# Designing a Minibinder Against a DUF433 Domain Protein

The chosen site on this bacterial DUF433 domain-containing protein mixes oily side chains with hydroxyl groups and charges, spread over several helices and loops. A binder must cover the nonpolar surface while offering partners to the polar groups it shields from water. We begin with a helical minibinder of 90 residues.

Target sequence: MNYLATGYKHIQLDENHVPIIEGSTMKVVELITSHITYGWSPEELHFQYPHVALGKIYSALAYYWDHQTALDSDMKQRLEKVKTLQHQAPQSRITQKLKERGVIS

Starting binder sequence: MSEKEFYEDMLELAEEIYELMEKHVGDKEIMQNNIYALTKVVKKVIEYRYKTEAAELLEAALYLMFLENPKAAISYAEKFIKELEEILKQ

Modelled complex:
């Protein structure tokens, strides 16, 4: 299955129409979530994700700002999916430790 | 709890999670339990350090990414531990 061009160098749509960074498995939304959360510059993003070339990082940022409404919606949908998947915390020793340390309720 | 105590607690948890994942990478249940734990610890640290509303978004992105690629969780945990160690050195 061929990925679709987006008009942005280094950014393709995968088989599910999700924007990805060409030559990697990283979705644009994954990189952008790090950018938003940490306030990392493109150079800091490259330092943290050395497998993603700096030029590709700039393309992903440009793509995000031009498609912000759609990607913000995607981030919210991912959050709702995770809430569903994590409905019940796993019963494990490490989970109990997290509860004892106040990391989870 | 002091800032130092908080980061020491998070480091201890991250180290235990990393060790469990590294030793049991082929065990689906152990990996899934520790991917869950890792993303919760990361979220807690990000909330504490950056005072951001975006921590839930990062947690969700990491959780889904690690479910798709469990070995990435091991690499991420190692890097996260080094970041906590640097914070504690000040």
């Amino acid at each position: 299955m061929n990925y679709l061009a987006t008009g942005y160098k280094h950014i393709q749509l995968d088989e599910n129409h999700v924007p990805i960074i060409e030559g990697s498995t990283m979705k644009v939304v994954e990189l952008i979530t790090s950018h938003i959360t940490y306030g990392w510059s493109p150079e800091e993003l490259h330092f943290q994700y050395p497998h993603v070339a700096l030029g590709k990082i700039y393309s992903a940022l440009a793509y995000y700002w031009d498609h912000q409404t759609a990607l913000d919606s995607d981030m919210k949908q991912r959050l709702e999916k995770v809430k569903t998947l994590q409905h019940q915390a796993p019963q494990s020793r490490i989970t109990q430790k997290l509860k004892e340390r106040g990391v989870i309720s | 709890m002091s800032e130092k105590e908080f980061y020491e607690d998070m480091l201890e948890l991250a180290e235990e999670i990393y060790e469990l994942m590294e030793k049991h990478v082929g065990d689906k249940e152990i990996m899934q339990n520790n991917i869950y734990a890792l993303t919760k610890v990361v979220k807690k640290v990000i909330e504490y350090r950056y005072k951001t509303e975006a921590a839930e978004l990062l947690e969700a992105a990491l959780y889904l990414m690690f479910l798709e690629n469990p070995k990435a969780a091991i690499s991420y945990a190692e890097k996260f531990i080094k970041e906590l160690e640097e914070i504690l050195k000040q």

The structures and binding effects described here, however plausible, are computed predictions and have not been measured. Every mutation is made in the binder, and each candidate is compared with its parent, the best design up to that point.

## 1. D9E, A60V and Y63N

Consider D9E, A60V and Y63N together. Relative to the parent, predicted affinity is sharply lowered. In helix 1, Glu9 loses the salt bridge that aspartate makes with target Arg101. In helix 3, Val60 trades target Val82 for Met75, and Asn63 gives up the tyrosine's packing on target Val82, Leu85 and Gln86. The whole binder shifts, and no single mutation can be blamed.

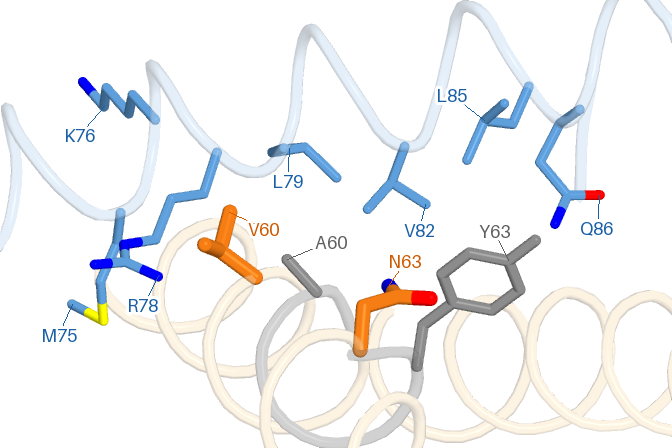
A60V and Y63N near target Leu79, Val82, Leu85 and Gln86, with old side chains gray, new ones orange and target residues blue. Dashes in these pictures mark polar contacts in a single prediction; the text counts only contacts that most of the models share.

## 2. V41T

The affinity forecast for V41T shows no real departure from the parent. Val41, in binder helix 2, rests on target Leu98, whereas threonine only grazes Leu98 and Val103. Swapping a methyl for a hydroxyl preserves the shape, which may explain the tolerance. The parent is kept.

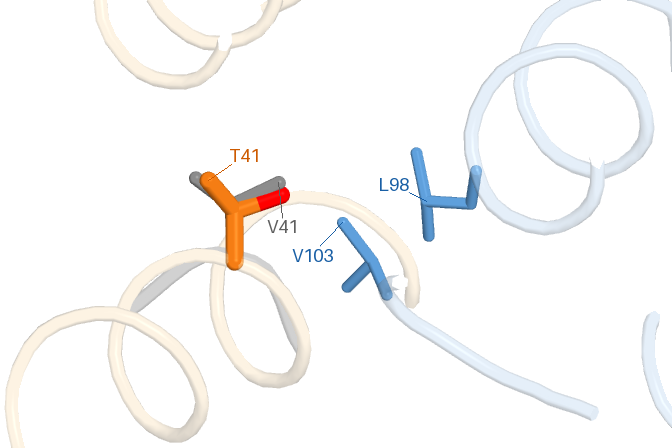
V41T beside target Leu98 and Val103.

## 3. Y36F, Y63F and M65Y

Here Y36F, Y63F and M65Y are examined. Predicted binding is essentially unaffected. Both phenylalanines retain the tyrosines' packing, Phe36 on target Gln86, Ala89 and Pro90, and Phe63 on target Val82, Leu85 and Gln86. This suggests that the rings matter more than the hydroxyls. Tyr65 adds a hydrogen bond to target His51, but the set brings no net gain and is dropped.

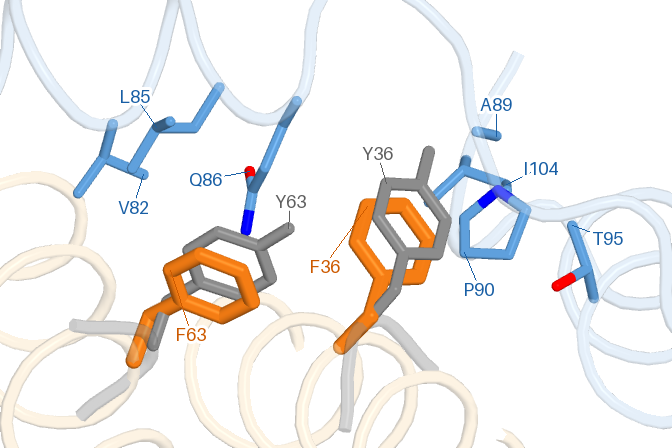
Y36F and Y63F with target Val82, Leu85, Gln86, Ala89 and Pro90.

## 4. E16D, L20N and L64W

Our model estimates that E16D, L20N and L64W together diminish binding. Asp16 keeps the salt bridge to target Lys97 and adds one to Arg93, position 20 remains marginal, and Trp64 extends the leucine's packing to target Leu85. Elsewhere, however, binder Asn33 and Tyr36 lose contacts with the target loop spanning Ala89 to Ser92, which may outweigh those gains.

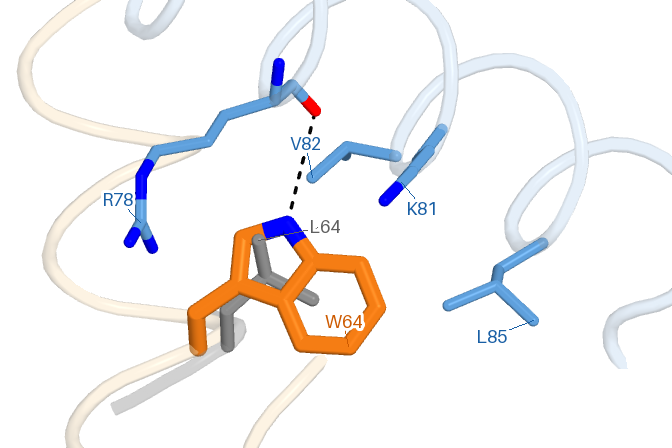
L64W among target Arg78, Lys81, Val82 and Leu85.

## 5. A61Y

The A61Y variant is set against the parent, and its predicted binding is inferior. Ala61, in helix 3, lies against target Thr33, while the much larger tyrosine reaches target Val29 and Met75 instead. The backbone hydrogen bond from binder Ala54 to target Thr37 is lost, so in this parent the ring seems to fit only at its neighbors' expense.

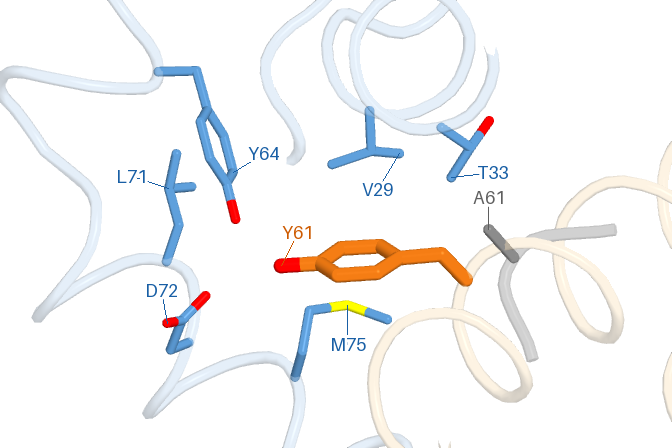
A61Y with target Val29, Thr33 and Met75.

## 6. D9N, A54H and L58K

Consider D9N, A54H and L58K. Predicted affinity is raised, and this candidate becomes the parent. Lys58 keeps the leucine's packing on target Thr33, Thr37 and Tyr38 and adds hydrogen bonds to Ser34 and Tyr49. Its hydrocarbon stem and amino tip suit a patch rich in hydroxyls. His54, in the loop before helix 3, retains the backbone bond to target Thr37 and also reaches Ile36.

Asn9 forfeits the salt bridge to target Arg101, and binder Tyr76 loses its hydrogen bond to target Tyr38. The new contacts plausibly compensate, though the credit cannot be divided among the mutations.

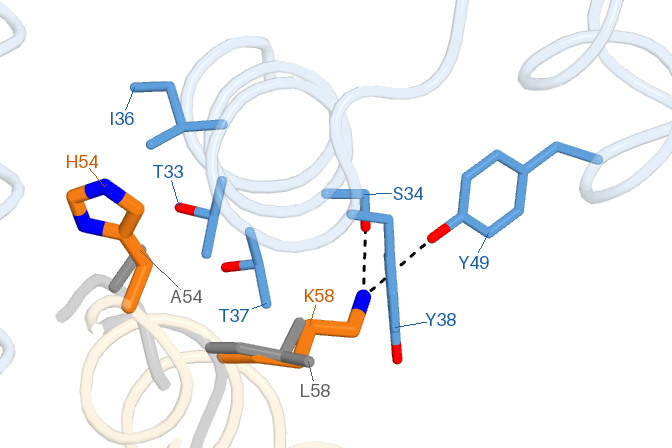
L58K and A54H with target Thr33, Ser34, Ile36, Thr37, Tyr38 and Tyr49.

## 7. E68S

The affinity forecast for E68S matches that of the parent, which is retained. Glu68, in helix 3, forms a salt bridge with target Lys27, and serine makes no lasting contact. The pair apparently contributes little, perhaps because the glutamate also lies near target Glu30, a like charge, in the starting complex.

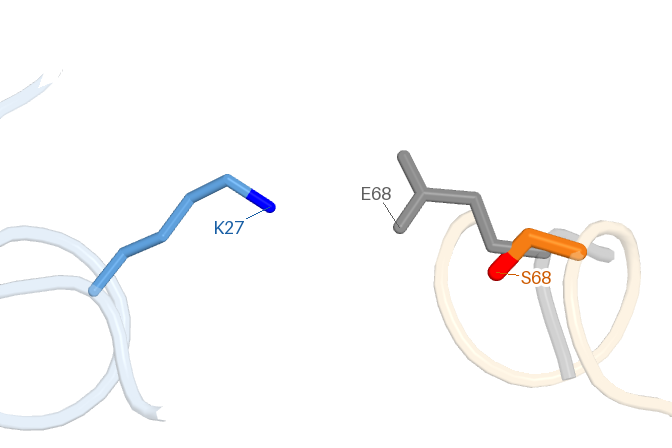
E68S near target Lys27.

## 8. A61Y

Here A61Y is examined in the parent carrying Asn9, His54 and Lys58. Predicted binding is enhanced, and the mutation is carried forward. In place of alanine's contact with target Thr33, the ring packs on target Val29, Glu30 and Arg78 and the hydroxyl bonds to Glu30, although binder Glu68 loses its salt bridge.

Unlike in candidate 5, the tyrosine finds a polar partner and the backbone bond at binder position 54 survives. The intervening mutations presumably let the ring settle differently: a side chain's value depends on its background.

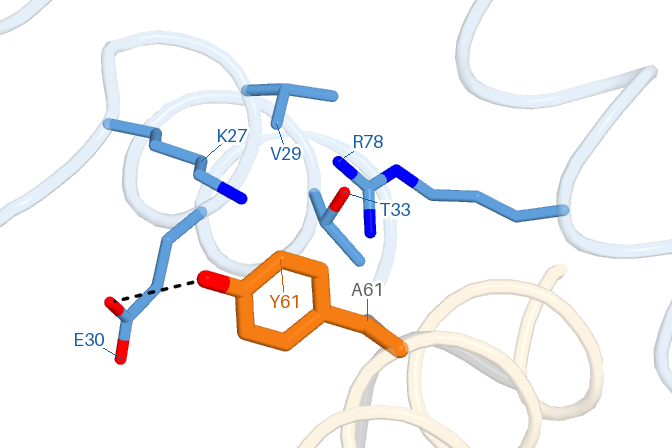
A61Y with target Val29, Glu30, Thr33 and Arg78.

## 9. I17F, K40S and K58Y

Our model estimates that I17F, K40S and K58Y greatly weaken binding. Phe17 loosens the isoleucine's hold on target Ile94. Ser40 is too short to reproduce the lysine's hydrogen bond to target Gln86 or its packing on Leu98 and Ile104. Tyr58 still packs but lacks the bonds to target Ser34 and Tyr49. Any of these losses could contribute.

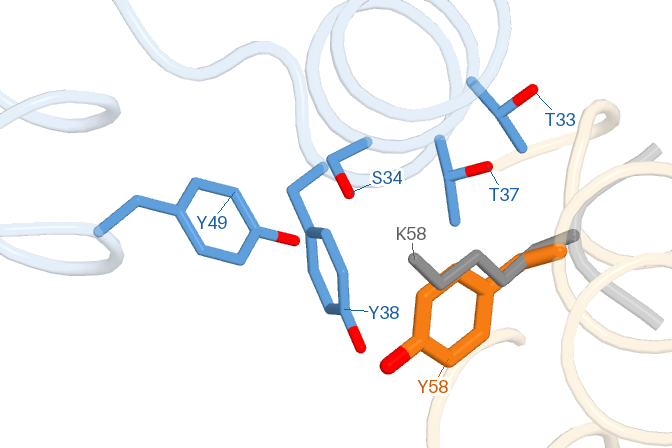
K58Y with target Thr33, Ser34, Thr37, Tyr38 and Tyr49.

## 10. A60H

The A60H variant is set against the parent, and its predicted binding is far inferior. Histidine touches target Leu79 and Val82 just as alanine does, but binder Tyr36 lets go of target Ala89 and Pro90, and binder Lys40 of target Leu98. The likely reason is that the larger side chain acts as a wedge where the helices need to approach closely.

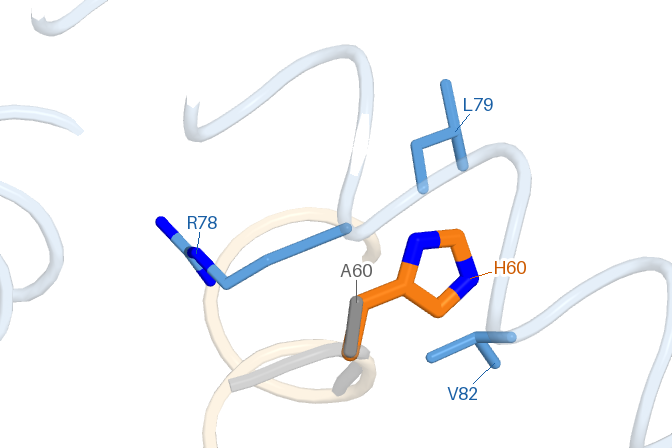
A60H against target Arg78, Leu79 and Val82.

## 11. L13F

Consider L13F. Predicted affinity is neither raised nor lowered, so leucine stays. This helix 1 residue packs on target Leu98 and Arg101, and phenylalanine adds Lys97 and Val103. Binder Ala37 and Lys40 meanwhile lose contact with target Leu98, so the gains and losses may simply cancel.

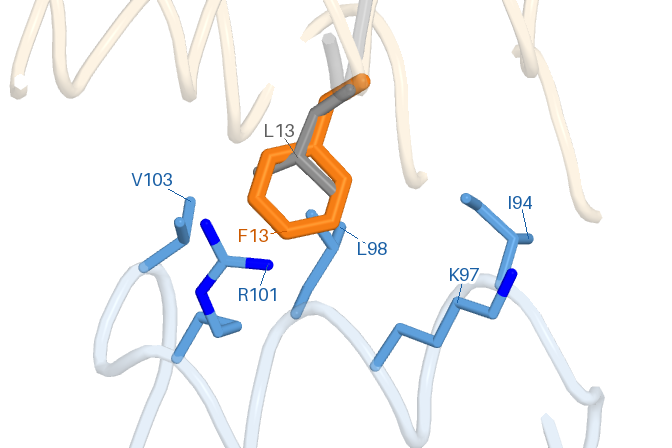
L13F with target Lys97, Leu98, Arg101 and Val103.

## 12. K44G, Y50N and L57N

The affinity forecast for K44G, Y50N and L57N is a steep decline from the parent. Gly44 loses the lysine's hydrogen bond to the backbone of target Gly102 and its packing on Val103. Asn50 abandons target Tyr38, and Asn57 leaves target Met75 and Leu79. Each mutation removes hydrocarbon surface from the interface, and the costs probably accumulate.

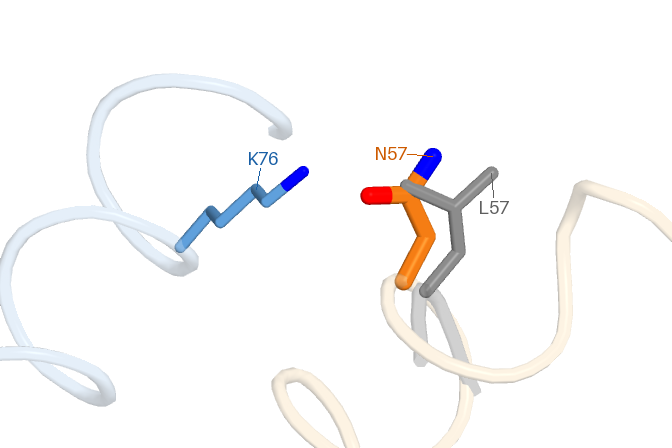
L57N near target Lys76, with the old binder laid onto the new pose.

## 13. K44R

Here K44R is examined. Predicted binding is about the same, and the parent stands. Arginine keeps the charge at this helix 2 position but only brushes target Gly102 and Val103. The lysine's hydrogen bond therefore seems dispensable, and its loss alone is unlikely to explain candidate 12.

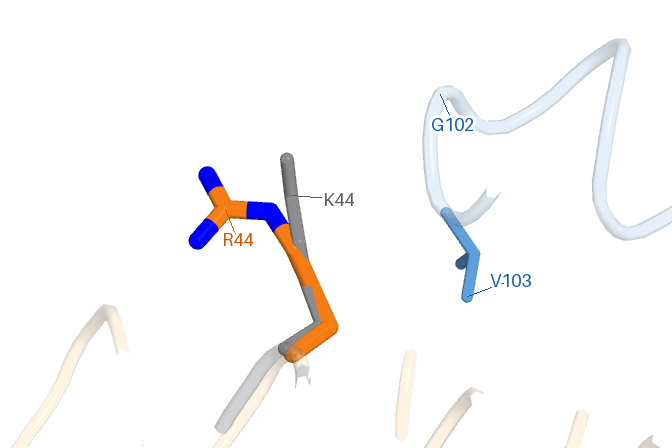
K44R beside target Gly102 and Val103.

## 14. A55K, L57T and Y76E

Our model estimates that A55K, L57T and Y76E severely diminish binding. Lys55 loses alanine's faint contact with target Thr37, while Glu76 gains a hydrogen bond to target Tyr38. Thr57 leaves target Met75 and Leu79 for Asp72. The binder slips into a different pose, breaking the bond between its Lys40 and target Gln86, and the new hydrogen bond evidently does not compensate.

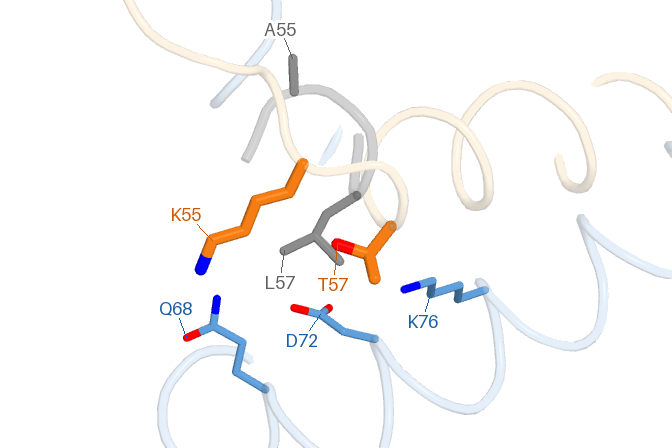
L57T and A55K with target Gln68, Asp72 and Lys76, the old binder laid onto the new pose.

## 15. N34W, E56M and A60Y

The variant with N34W, E56M and A60Y is set against the parent, and its predicted binding is much poorer. Trp34 gains packing on target Ile94, Met56 loses the glutamate's contact with target Leu79, and Tyr60 extends to target Lys83. Binder Tyr36 again parts from target Ala89 and Pro90. Crowding at position 60 would agree with candidate 10, though it is not isolated here.

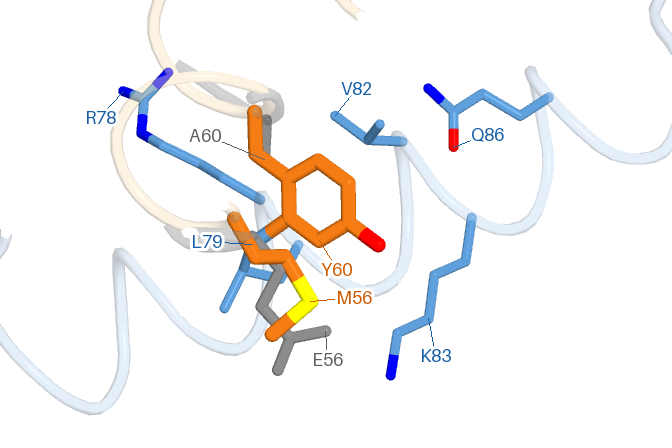
A60Y and E56M near target Leu79, Val82 and Lys83.

## 16. L57T

Consider L57T alone. Predicted affinity is lowered. Leucine in helix 3 spans target Met75 and Leu79, whereas the shorter, more polar threonine reaches only Met75. This greasy patch appears to need a longer nonpolar side chain, consistent with candidates 12 and 14.

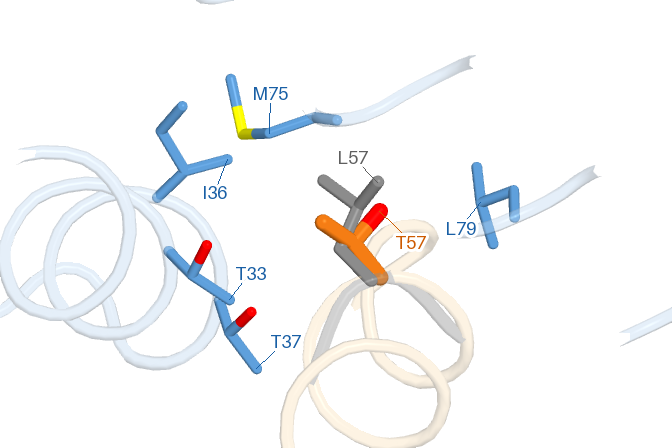
L57T with target Met75 and Leu79.

## 17. V41R

The affinity forecast for V41R is a large decline from the parent. Arginine gives up valine's packing on target Leu98 and merely skims Val103. Binder Ala37 also loses target Leu98, and binder Tyr36 loses target Ala89 and Pro90. Since threonine is tolerated here, the trouble is probably bulk and charge rather than polarity as such.

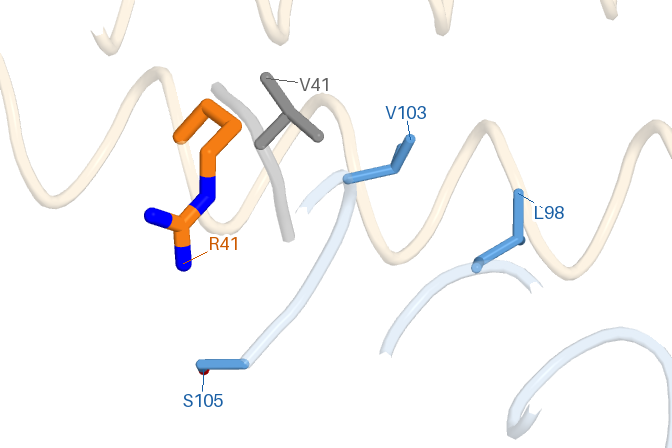
V41R near target Leu98, Val103 and Ser105.

## What this target asks of a binder

The best design is candidate 8, which carries D9N, A54H, L58K and A61Y. It is predicted to bind far better than the starting design, through a confidently modelled interface.

Final binder sequence: MSEKEFYENMLELAEEIYELMEKHVGDKEIMQNNIYALTKVVKKVIEYRYKTEHAELKEAYLYLMFLENPKAAISYAEKFIKELEEILKQ

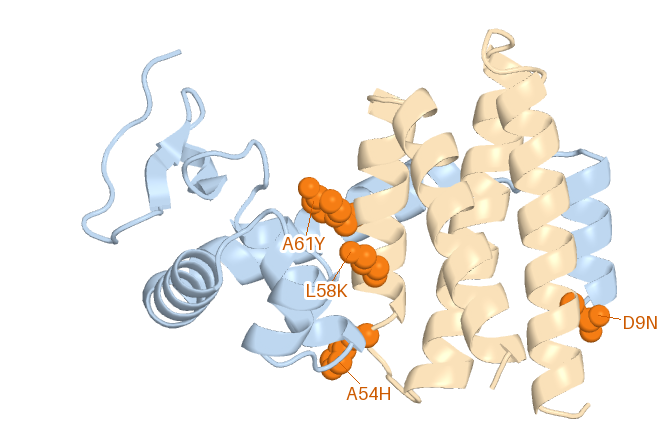
The final complex, with the target pale blue, the binder pale orange and side chains that differ from the start shown as orange spheres.

Along binder helix 3, the predictions favor leucine at position 57 against target Met75 and Leu79, and a small alanine at 60 against target Leu79 and Val82. They also favor side chains that both pack and hydrogen-bond: Lys58 toward target Ser34 and Tyr49, and Tyr61 toward target Glu30. The tyrosine helps only in the background containing Asn9, His54 and Lys58.

Binder helices 1 and 2 cover target Ile94 and Leu98, using Leu13, Ile17, Ala37, the stem of Lys40 and a compact residue at 41. Aromatic rings at binder positions 36 and 63 flank target Gln86, and tyrosine or phenylalanine appears to serve. Contact between binder Tyr36 and target Ala89 is lost in every steep predicted decline, making it a useful sign of how the binder is seated.

The predictions argue against bulk at binder position 60, a long charged residue at 41 and a short polar one at 57. They give little weight to the polar contacts of binder Lys44 and Glu68, and little reward to added contacts that displace existing ones.